The target is an outer membrane protein beta-barrel domain-containing protein from Veronia, possibly a single domain of it: MKKFVLSAAVIATSIMAQSAFAATNASNDYNFVSGGVQFSKFNNEMPTKAKKGGEFESSKKVMGGYVRGSYNFADNFFTEARVDLSKKGDAKVTDGLVGIGYYQPINNDLSLYGLAGYSAKQFKLPNKTGGKDKLKEKGLTGEIGAKYHATDSWTIEPAIRYSKYDHSAYEVKLGNTINVYKNVSLEANVSQDQFKPKGADEKTKQTKFMLGARYNF

The starting design is a 94-residue minibinder: SRAQIVRAIGIAELGITVTENEIRKTEDELANDKDMSKKERAEAREYLRKLRIILTKNRVIRTALKIELKAYDNGEPPNKSAIKYAQRVIRLPV

Backbone model:
């Protein structure tokens, strides 16, 4: 009596080919440049322009731009850099991150990653004497996240990040890309930072919205 | 990396070879084994159907990876259309 069952060799090599293909595809998600416009809202007012008599114009909102770059330089390892520049009046807010990460393909649609590096946040705010005060936070940073291809065009990128500044800082992010033409995608991201500046009594919360474009190379 | 693409191509080619050998073996049994029952012949034909789906998946993977290697060697961006097509084929039920 003959039995016709898929051989171990057929099964194993099919799984291996699909897994190898998934690994090469996941690397493409870590090779990109992107940039666009950023809008931020803080939970507290900040001085944006000095007036005569020691008064300030103030705002909870800044806007500007962002750039991101990511490069898969070896197997499952990548490097990434992020820069955000925003302002209102004379007030400027700058964010930066550089790090090295590792991604793990889970299937053809999903990869998980971890990243470790350095990040910095700087506020340049007008003061009463006509100059600017600088508030700077920097330190080691770590992030874990996912890249999930929800459809053929839509990728969801949730992440959480911890940064060791003077106090612990946390960020949650939900990234979205919509592939619109070949290797070009639109980006729409939202994130919220929580951090406590040196000497502050309360946490500062910054909500960021980012709209832009991504090119995968 | 280039090395990653080349390794993946080799694995896909091994899958093609292994699956083709099993198809050939099963086709030879259908043609030459006089002792196979009507039920056993039907089972063999269904087995061939499954094997041909798997072969198609391995071949589409190999083709997509060769396109990726050519793009890499030419300094060109990846072909997302070829990748998406192969991903759709991989999802087909066996």
């Amino acid at each position: 009596m003959k039995k016709f069952v898929l051989s171990a060799a057929v099964i194993a090599t099919s799984i291996m080919a699909q897994s190898a293909f998934a690994a090469t595809n996941a690397s493409n998600d870590y090779n990109f440049v992107s940039g666009g416009v950023q809008f931020s809202k803080f939970n507290n007012e900040m001085p944006t322009k000095a007036k005569k008599g020691g008064e300030f114009e103030s705002s909870k909102k800044v806007m500007g731009g962002y750039v991101r770059g990511s490069y898969n330089f070896a197997d499952n390892f990548f490097t990434e850099a992020r820069v955000d520049l925003s302002k209102k009046g004379d007030a400027k807010v700058t964010d930066g991150l550089v790090g090295i990460g590792y991604y793990q393909p889970i299937n053809n649609d999903l990869s998980l990653y971890g990243l470790a590096g350095y990040s910095a946040k700087q506020f340049k705010l007008p003061n009463k004497t006509g100059g600017k005060d600088k508030l700077k936070e920097k330190g080691l940073t770590g992030e874990i996240g996912a890249k999930y291809h929800a459809t053929d065009s839509w990728t969801i990128e949730p992440a959480i990040r911890y940064s060791k500044y003077d106090h612990s800082a946390y960020e949650v992010k939900l990234g979205n890309t919509i592939n619109v033409y070949k290797n070009v995608s639109l980006e729409a991201n939202v994130s919220q930072d929580q951090f406590k500046p040196k000497g502050a009594d309360e946490k500062t919360k910054q909500t960021k919205f980012m709209l832009g474009a991504r090119y995968n190379f | 990396s280039r090395a990653q693409i080349v390794r993946a191509i080799g694995i896909a080619e091994l899958g093609i070879t292994v699956t083709e050998n099993e198809i050939r073996k099963t086709e030879d049994e259908l043609a030459n084994d006089k002792d196979m029952s009507k039920k056993e012949r039907a089972e063999a034909r269904e087995y061939l159907r499954k094997l041909r789906i798997i072969l198609t998946k391995n071949r589409v993977i190999r083709t997509a990876l060769k396109i990726e290697l050519k793009a890499y060697d030419n300094g060109e961006p990846p072909n997302k259309s070829a990748i998406k097509y192969a991903q759709r084929v991989i999802r087909l039920p066996v």

The binder's first two helices lie along the target's largely hydrophobic N-terminal stretch, from Lys2 to Thr24. Its third helix reaches target Phe21 and Asn25 and the loops carrying Asp109 and Asp152. Every structure and outcome here comes from computation, and none from an assay.

Binder Gln4 rests on target Thr24, and Lys80 grazes target Asn179, Lys182 and Asn183. How does binding shift, if at all, with Gln4Met and Lys80Leu?

It is predicted to shift upward, making this the running best. Met4 packs on target Ala23 and Leu80 on Asn28 and Asn183, although binder Arg7 loses its salt bridge to target Asp75. Better packing or removing a positive charge near target Lys182 may help, but neither swap is tested alone.

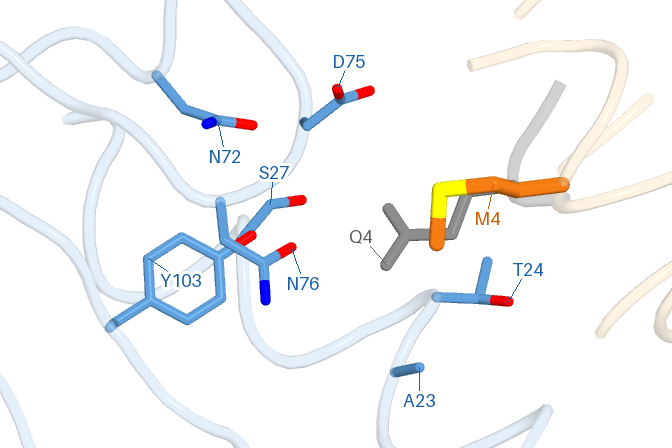
Gln4Met near target Ala23 and Thr24, with the old side chain gray, the new one orange and target residues blue. Dashes in these pictures mark polar contacts in a single prediction; the description keeps to bonds found in a majority of the models.

Binder Ala8 sits against target Ala20, and Ile11 against Met16 and Ala17. Would Ala8Leu with Ile11Phe hurt how the binder sticks?

Yes, it's predicted to hurt badly. Leu8 keeps Ala20, but Phe11 holds only Met16, and binder Ala64 and Leu65 come off target Phe21. The added bulk may pry the helices apart.

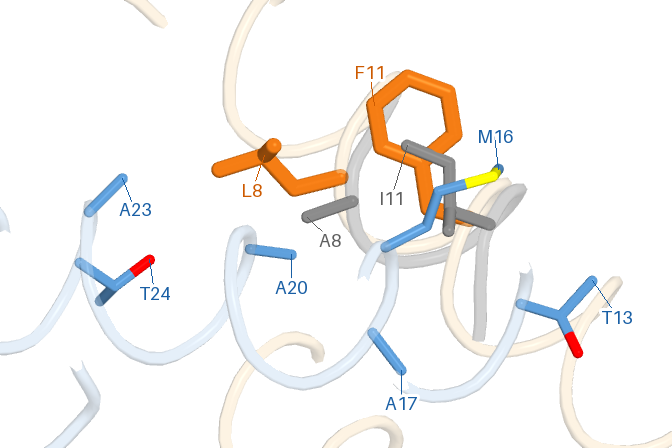
Ala8Leu and Ile11Phe beside target Met16, Ala17 and Ala20.

Binder Ala12 just brushes target Ala17, while loop residue Pro77 lies on target Phe217. Would Ala12Leu with Pro77Leu make the binder better?

Probably not; it looks far worse in the prediction. Leu12 packs on Ala17 and Leu77 adds target Tyr215, yet binder Ile61 loses target Ala17 and Gln18. Crowding near Ala17 or a looser loop could be responsible.

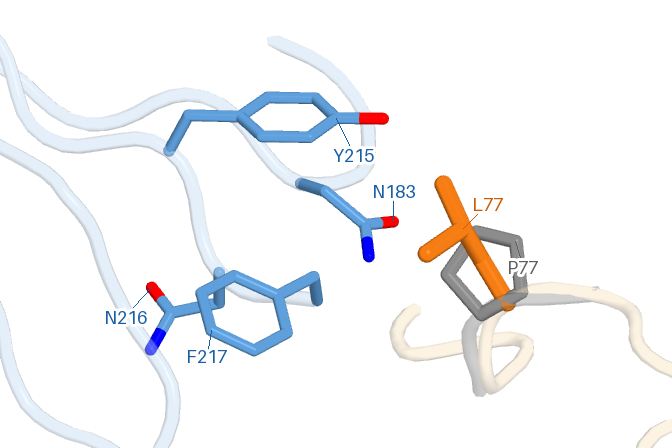
Pro77Leu beside target Tyr215 and Phe217.

Binder Glu29 skims target Lys2 and Phe4, and Leu65 packs on target Phe21 and Thr24. Does binding drop with Glu29Asn and Leu65Phe?

Yes, predicted binding drops. Asn29 stays peripheral. Phe65 also reaches target Ala20, but binder Ala8 loses that residue and Ala64 loses Phe21, suggesting that the ring displaces its neighbors.

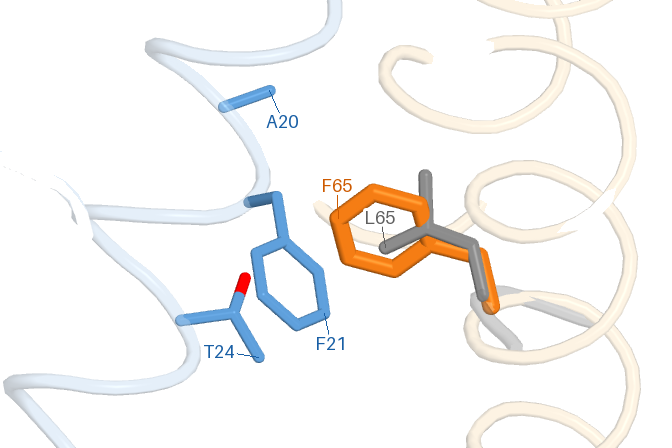
Leu65Phe beside target Ala20, Phe21 and Thr24.

Binder Gln87, in the third helix, hydrogen-bonds to the backbone of target Asn108. What's the verdict on Gln87Arg?

Favorable: binding is predicted to strengthen, and this becomes the running best. Arg87 keeps the hydrogen bond and also packs on target His149. Its longer side chain probably lets it do both.

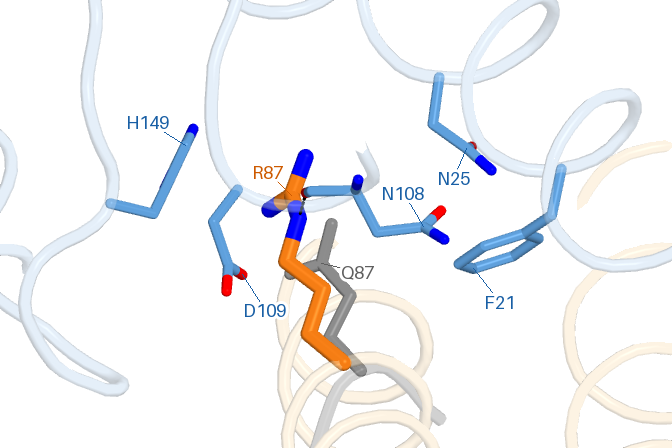
Gln87Arg near target Asn108, Asp109 and His149.

Binder Ala86 touches the ring of target Phe21. Is the Ala86Ser variant worse than the running best?

No, they're predicted to be comparable, so the swap is left behind. Ser86 makes the same contact, and there appears to be room for its hydroxyl.

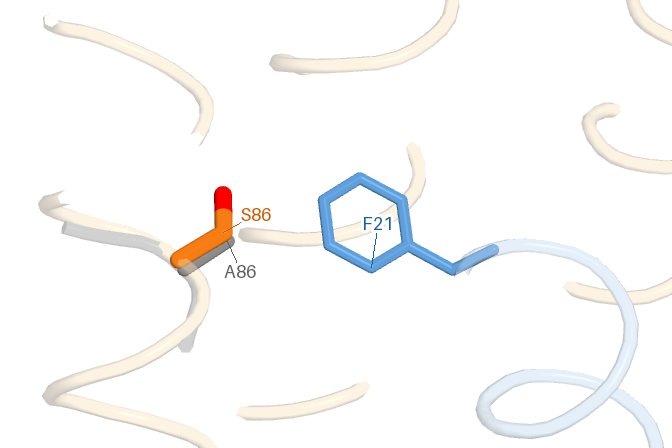
Ala86Ser beside target Phe21.

Binder Leu80 now nestles among target Asn28, Asn183 and Asn216. Which way, if any, does Leu80Gln move binding?

The predicted shift is downward. Gln80 contacts target Lys182 and Asn183 but gives up Asn28 and Asn216. Although these neighbors are polar, a nonpolar side chain seems to fit between them better.

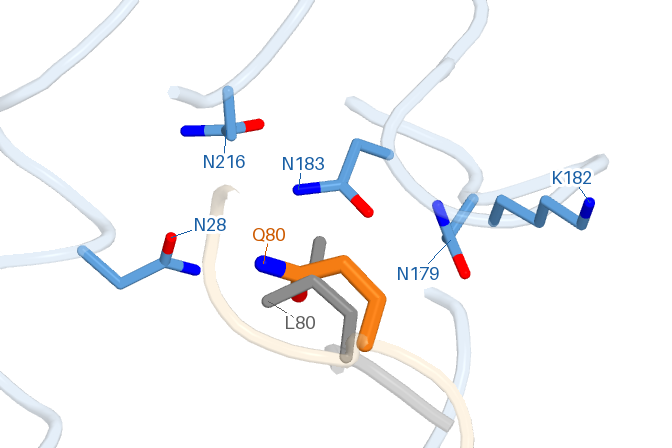
Leu80Gln among target Asn28, Lys182, Asn183 and Asn216.

Binder Ala12 lies at the fringe of target Ala17, and Arg88 forms a salt bridge with target Asp152. Would Ala12Lys with Arg88Glu hurt binding?

Yes, it's predicted to hurt severely, and the binder can no longer be placed reliably. Glu88 would face a like charge and Lys12 might crowd the target helix, but no contacts are available to test either idea.

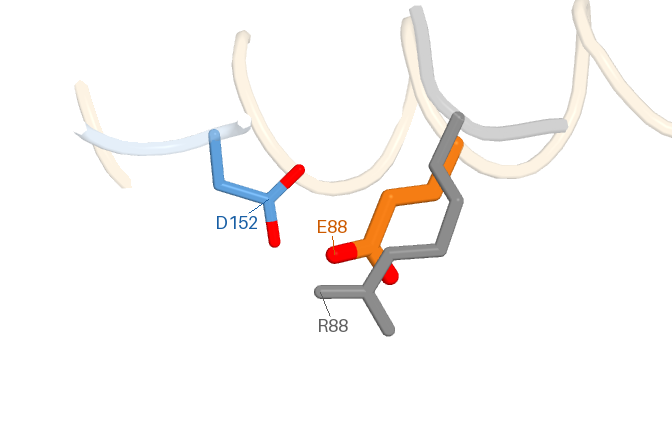
Arg88Glu with target Asp152.

Binder Glu43 only grazes target Lys2 and Phe4, while Leu80 sits in its cluster of target asparagines. Would Glu43Gln with Leu80Met improve the binder?

Probably not; predicted binding looks unchanged, and the running best stays. Gln43 remains marginal, and Met80 packs on target Asn28, Lys182 and Asn183. Methionine seems a workable nonpolar stand-in for leucine.

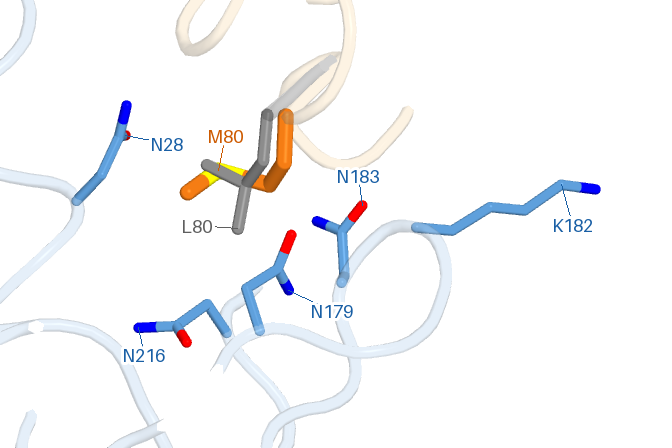
Leu80Met among target Asn28, Lys182 and Asn183.

Binder Glu43 sits at the edge of target Lys2 and Phe4. Does binding drop with Glu43Tyr?

No, it holds steady in the prediction, and the swap isn't kept. Tyr43 packs on Lys2 while binder Asp33 and Met36 stop doing so, which looks like an even trade.

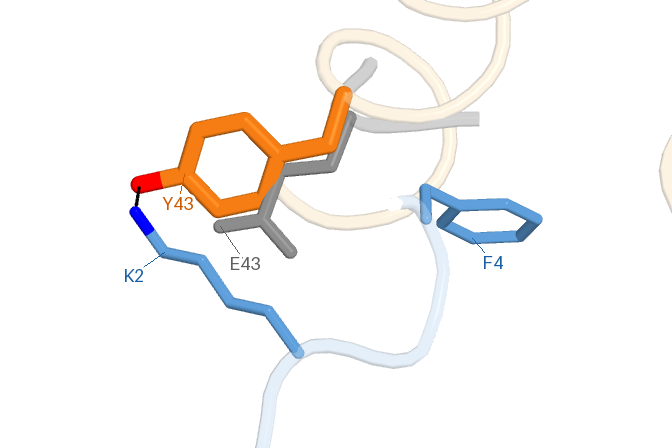
Glu43Tyr beside target Lys2 and Phe4.

Binder Ala8 packs on target Ala20, and Glu68 brushes target Thr24 and Asn25. What's the verdict on Ala8Lys with Glu68Asn?

Unfavorable: predicted binding is weaker. Lys8 keeps Ala20 and hydrogen-bonds to Thr24, and Asn68 hardly reaches the target. Binder Leu65 loses target Phe21, so the new bond may come at the expense of packing.

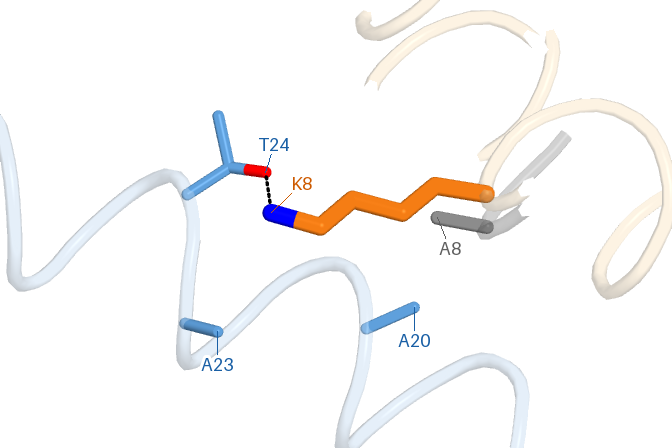
Ala8Lys beside target Ala20 and Thr24.

Binder Leu65 lies on target Phe21 and Thr24, with Glu68 just short of packing on Thr24 and Asn25. Is Leu65Phe with Glu68Leu worse than the running best?

Yes, it's predicted to be worse. Leu68 only skims Asn25. Phe65 again gains target Ala20 while binder Ala8 and Ala64 lose their partners. The repeat points toward crowding by the ring, though neither variant isolates it.

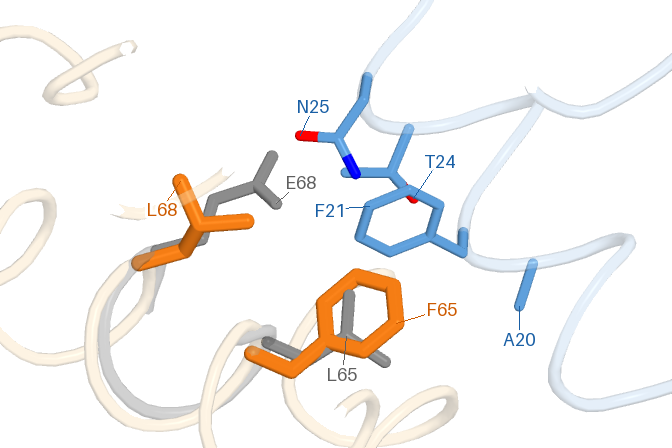
Leu65Phe and Glu68Leu beside target Ala20, Phe21, Thr24 and Asn25.

Binder Arg91 makes a salt bridge with target Asp109 and a hydrogen bond to the backbone of His149. How does binding respond to Arg91Asp?

It is predicted to fall. Asp91 makes neither interaction and sits close to Asp109, probably turning attraction into repulsion.

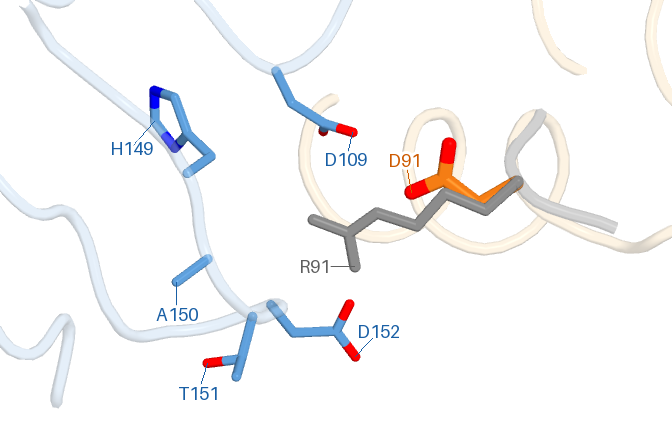
Arg91Asp near target Asp109, His149 and Asp152.

Binder Leu65 covers target Phe21 and Thr24, and Ile83 rests on target Asn25. Would Leu65Lys with Ile83Tyr weaken the binder's grip?

Yes, the model expects it to. Lys65 keeps Phe21 and hydrogen-bonds to Thr24 and Asn25, while Tyr83 packs on Phe21 and Asn25. Binder Ala64 loses Phe21 and Pro77 loses target Phe217, so the larger side chains may disturb the fit.

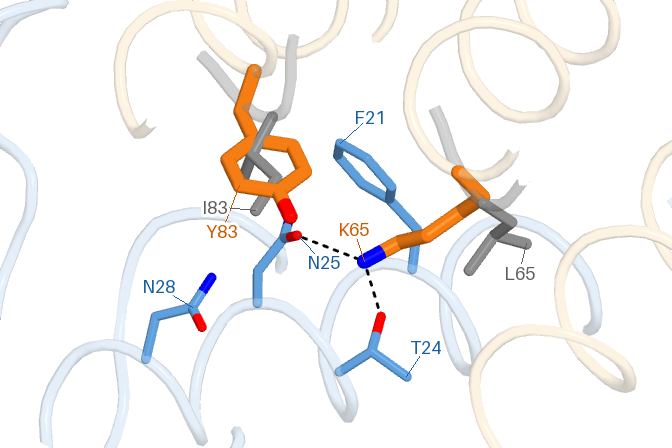
Leu65Lys and Ile83Tyr beside target Phe21, Thr24 and Asn25.

Binder Glu40 hydrogen-bonds to the backbone of target Lys2, and Lys57 lightly touches target Gln18. Would Glu40Asp with Lys57Asp make the binder better?

Probably not; the prediction is far worse. Asp40 keeps the bond and adds target Met1, and Asp57 stays marginal. Binder Asp33 and Met36 no longer pack on Lys2, nor Ile90 on Gln18, but these changes hardly explain so large a fall.

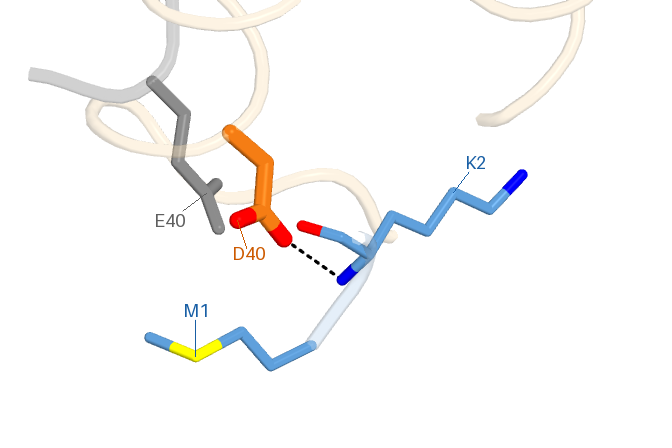
Glu40Asp beside target Met1 and Lys2.

Binder Glu68 has only a glancing hold on target Thr24 and Asn25. Does binding drop with Glu68Asn alone?

No, predicted binding holds steady, and the running best is unchanged. Asn68 makes no lasting contact. This suggests that Ala8Lys caused the loss when the two were paired.

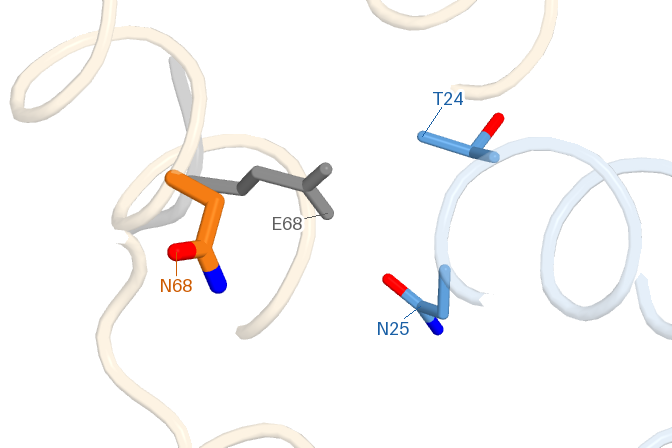
Glu68Asn near target Thr24 and Asn25.

Binder Ile11 packs on target Met16 and Ala17, and Leu65 on Phe21 and Thr24. What's the verdict on Ile11Leu with Leu65Glu?

Indifferent: no real change is predicted, and neither swap is carried forward. Leu11 touches only Met16, while Glu65 keeps Phe21 and hydrogen-bonds to Thr24. Position 65 can apparently accept a polar side chain, at least in this pairing.

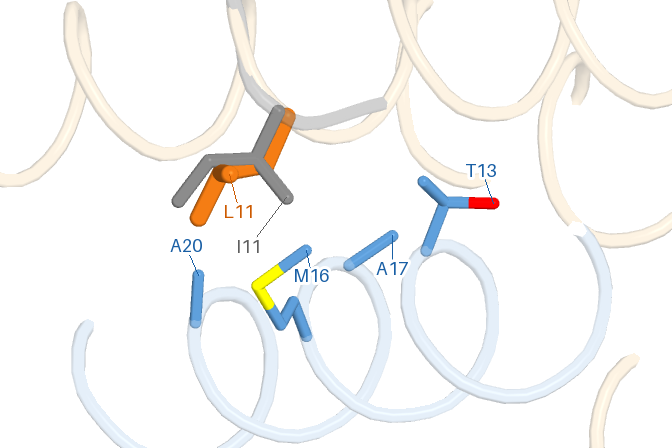
Ile11Leu beside target Met16 and Ala17.

Binder Ser81 has no lasting target contact, while Lys84 packs on target Asp152 and hydrogen-bonds to Asn179. Is Ser81Asp with Lys84Arg worse than the running best?

No, it's predicted to be better, and it takes over. Arg84 keeps those interactions, packs on Asn179 and hydrogen-bonds to the backbone of target Lys182, which Asp81 just brushes. Arginine's broader head and the acid's attraction to Lys182 could both contribute.

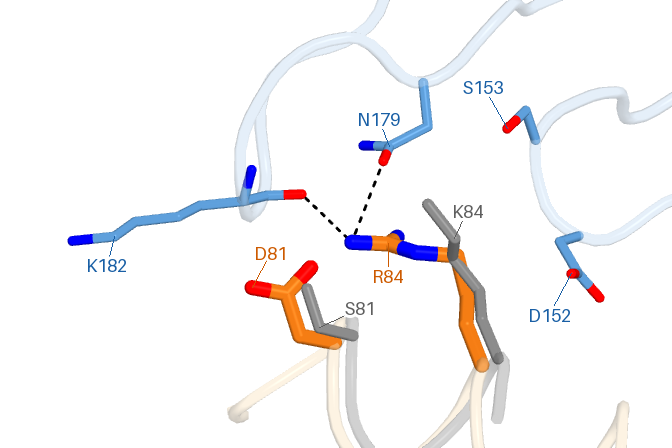
Ser81Asp and Lys84Arg near target Asp152, Asn179 and Lys182.

That variant is the best overall, carrying Gln4Met, Lys80Leu, Ser81Asp, Lys84Arg and Gln87Arg, and it is predicted to bind far better than the start: SRAMIVRAIGIAELGITVTENEIRKTEDELANDKDMSKKERAEAREYLRKLRIILTKNRVIRTALKIELKAYDNGEPPNLDAIRYARRVIRLPV

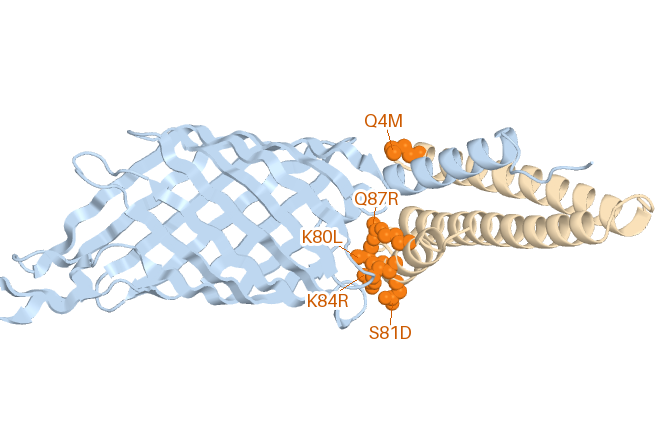
The final complex, with the target pale blue, the binder pale orange and side chains that differ from the start as orange spheres.

The predictions favor a close, mostly nonpolar fit along the target's N-terminal stretch. Binder Tyr47 covers target Phe4 to Leu6, Val18, Leu51 and Ile54 meet Val10, and Ile61, Ala64, Leu65, Ala86 and Ile90 surround Phe21. Small residues seem to suit binder positions 8 and 12, and medium-sized ones 11 and 65. Variants with extra bulk there fare worse, even when they add contacts.

On the third helix, the predictions favor a nonpolar side chain at position 80 and arginines at 84, 87, 88 and 91, facing target Asn108, Asp109, His149, Asp152 and Asn179. They disfavor glutamine at 80, an acid at 91 and probably one at 88, as well as paired aspartates at 40 and 57. The swaps tried at edge positions 43 and 68 offer no predicted gain.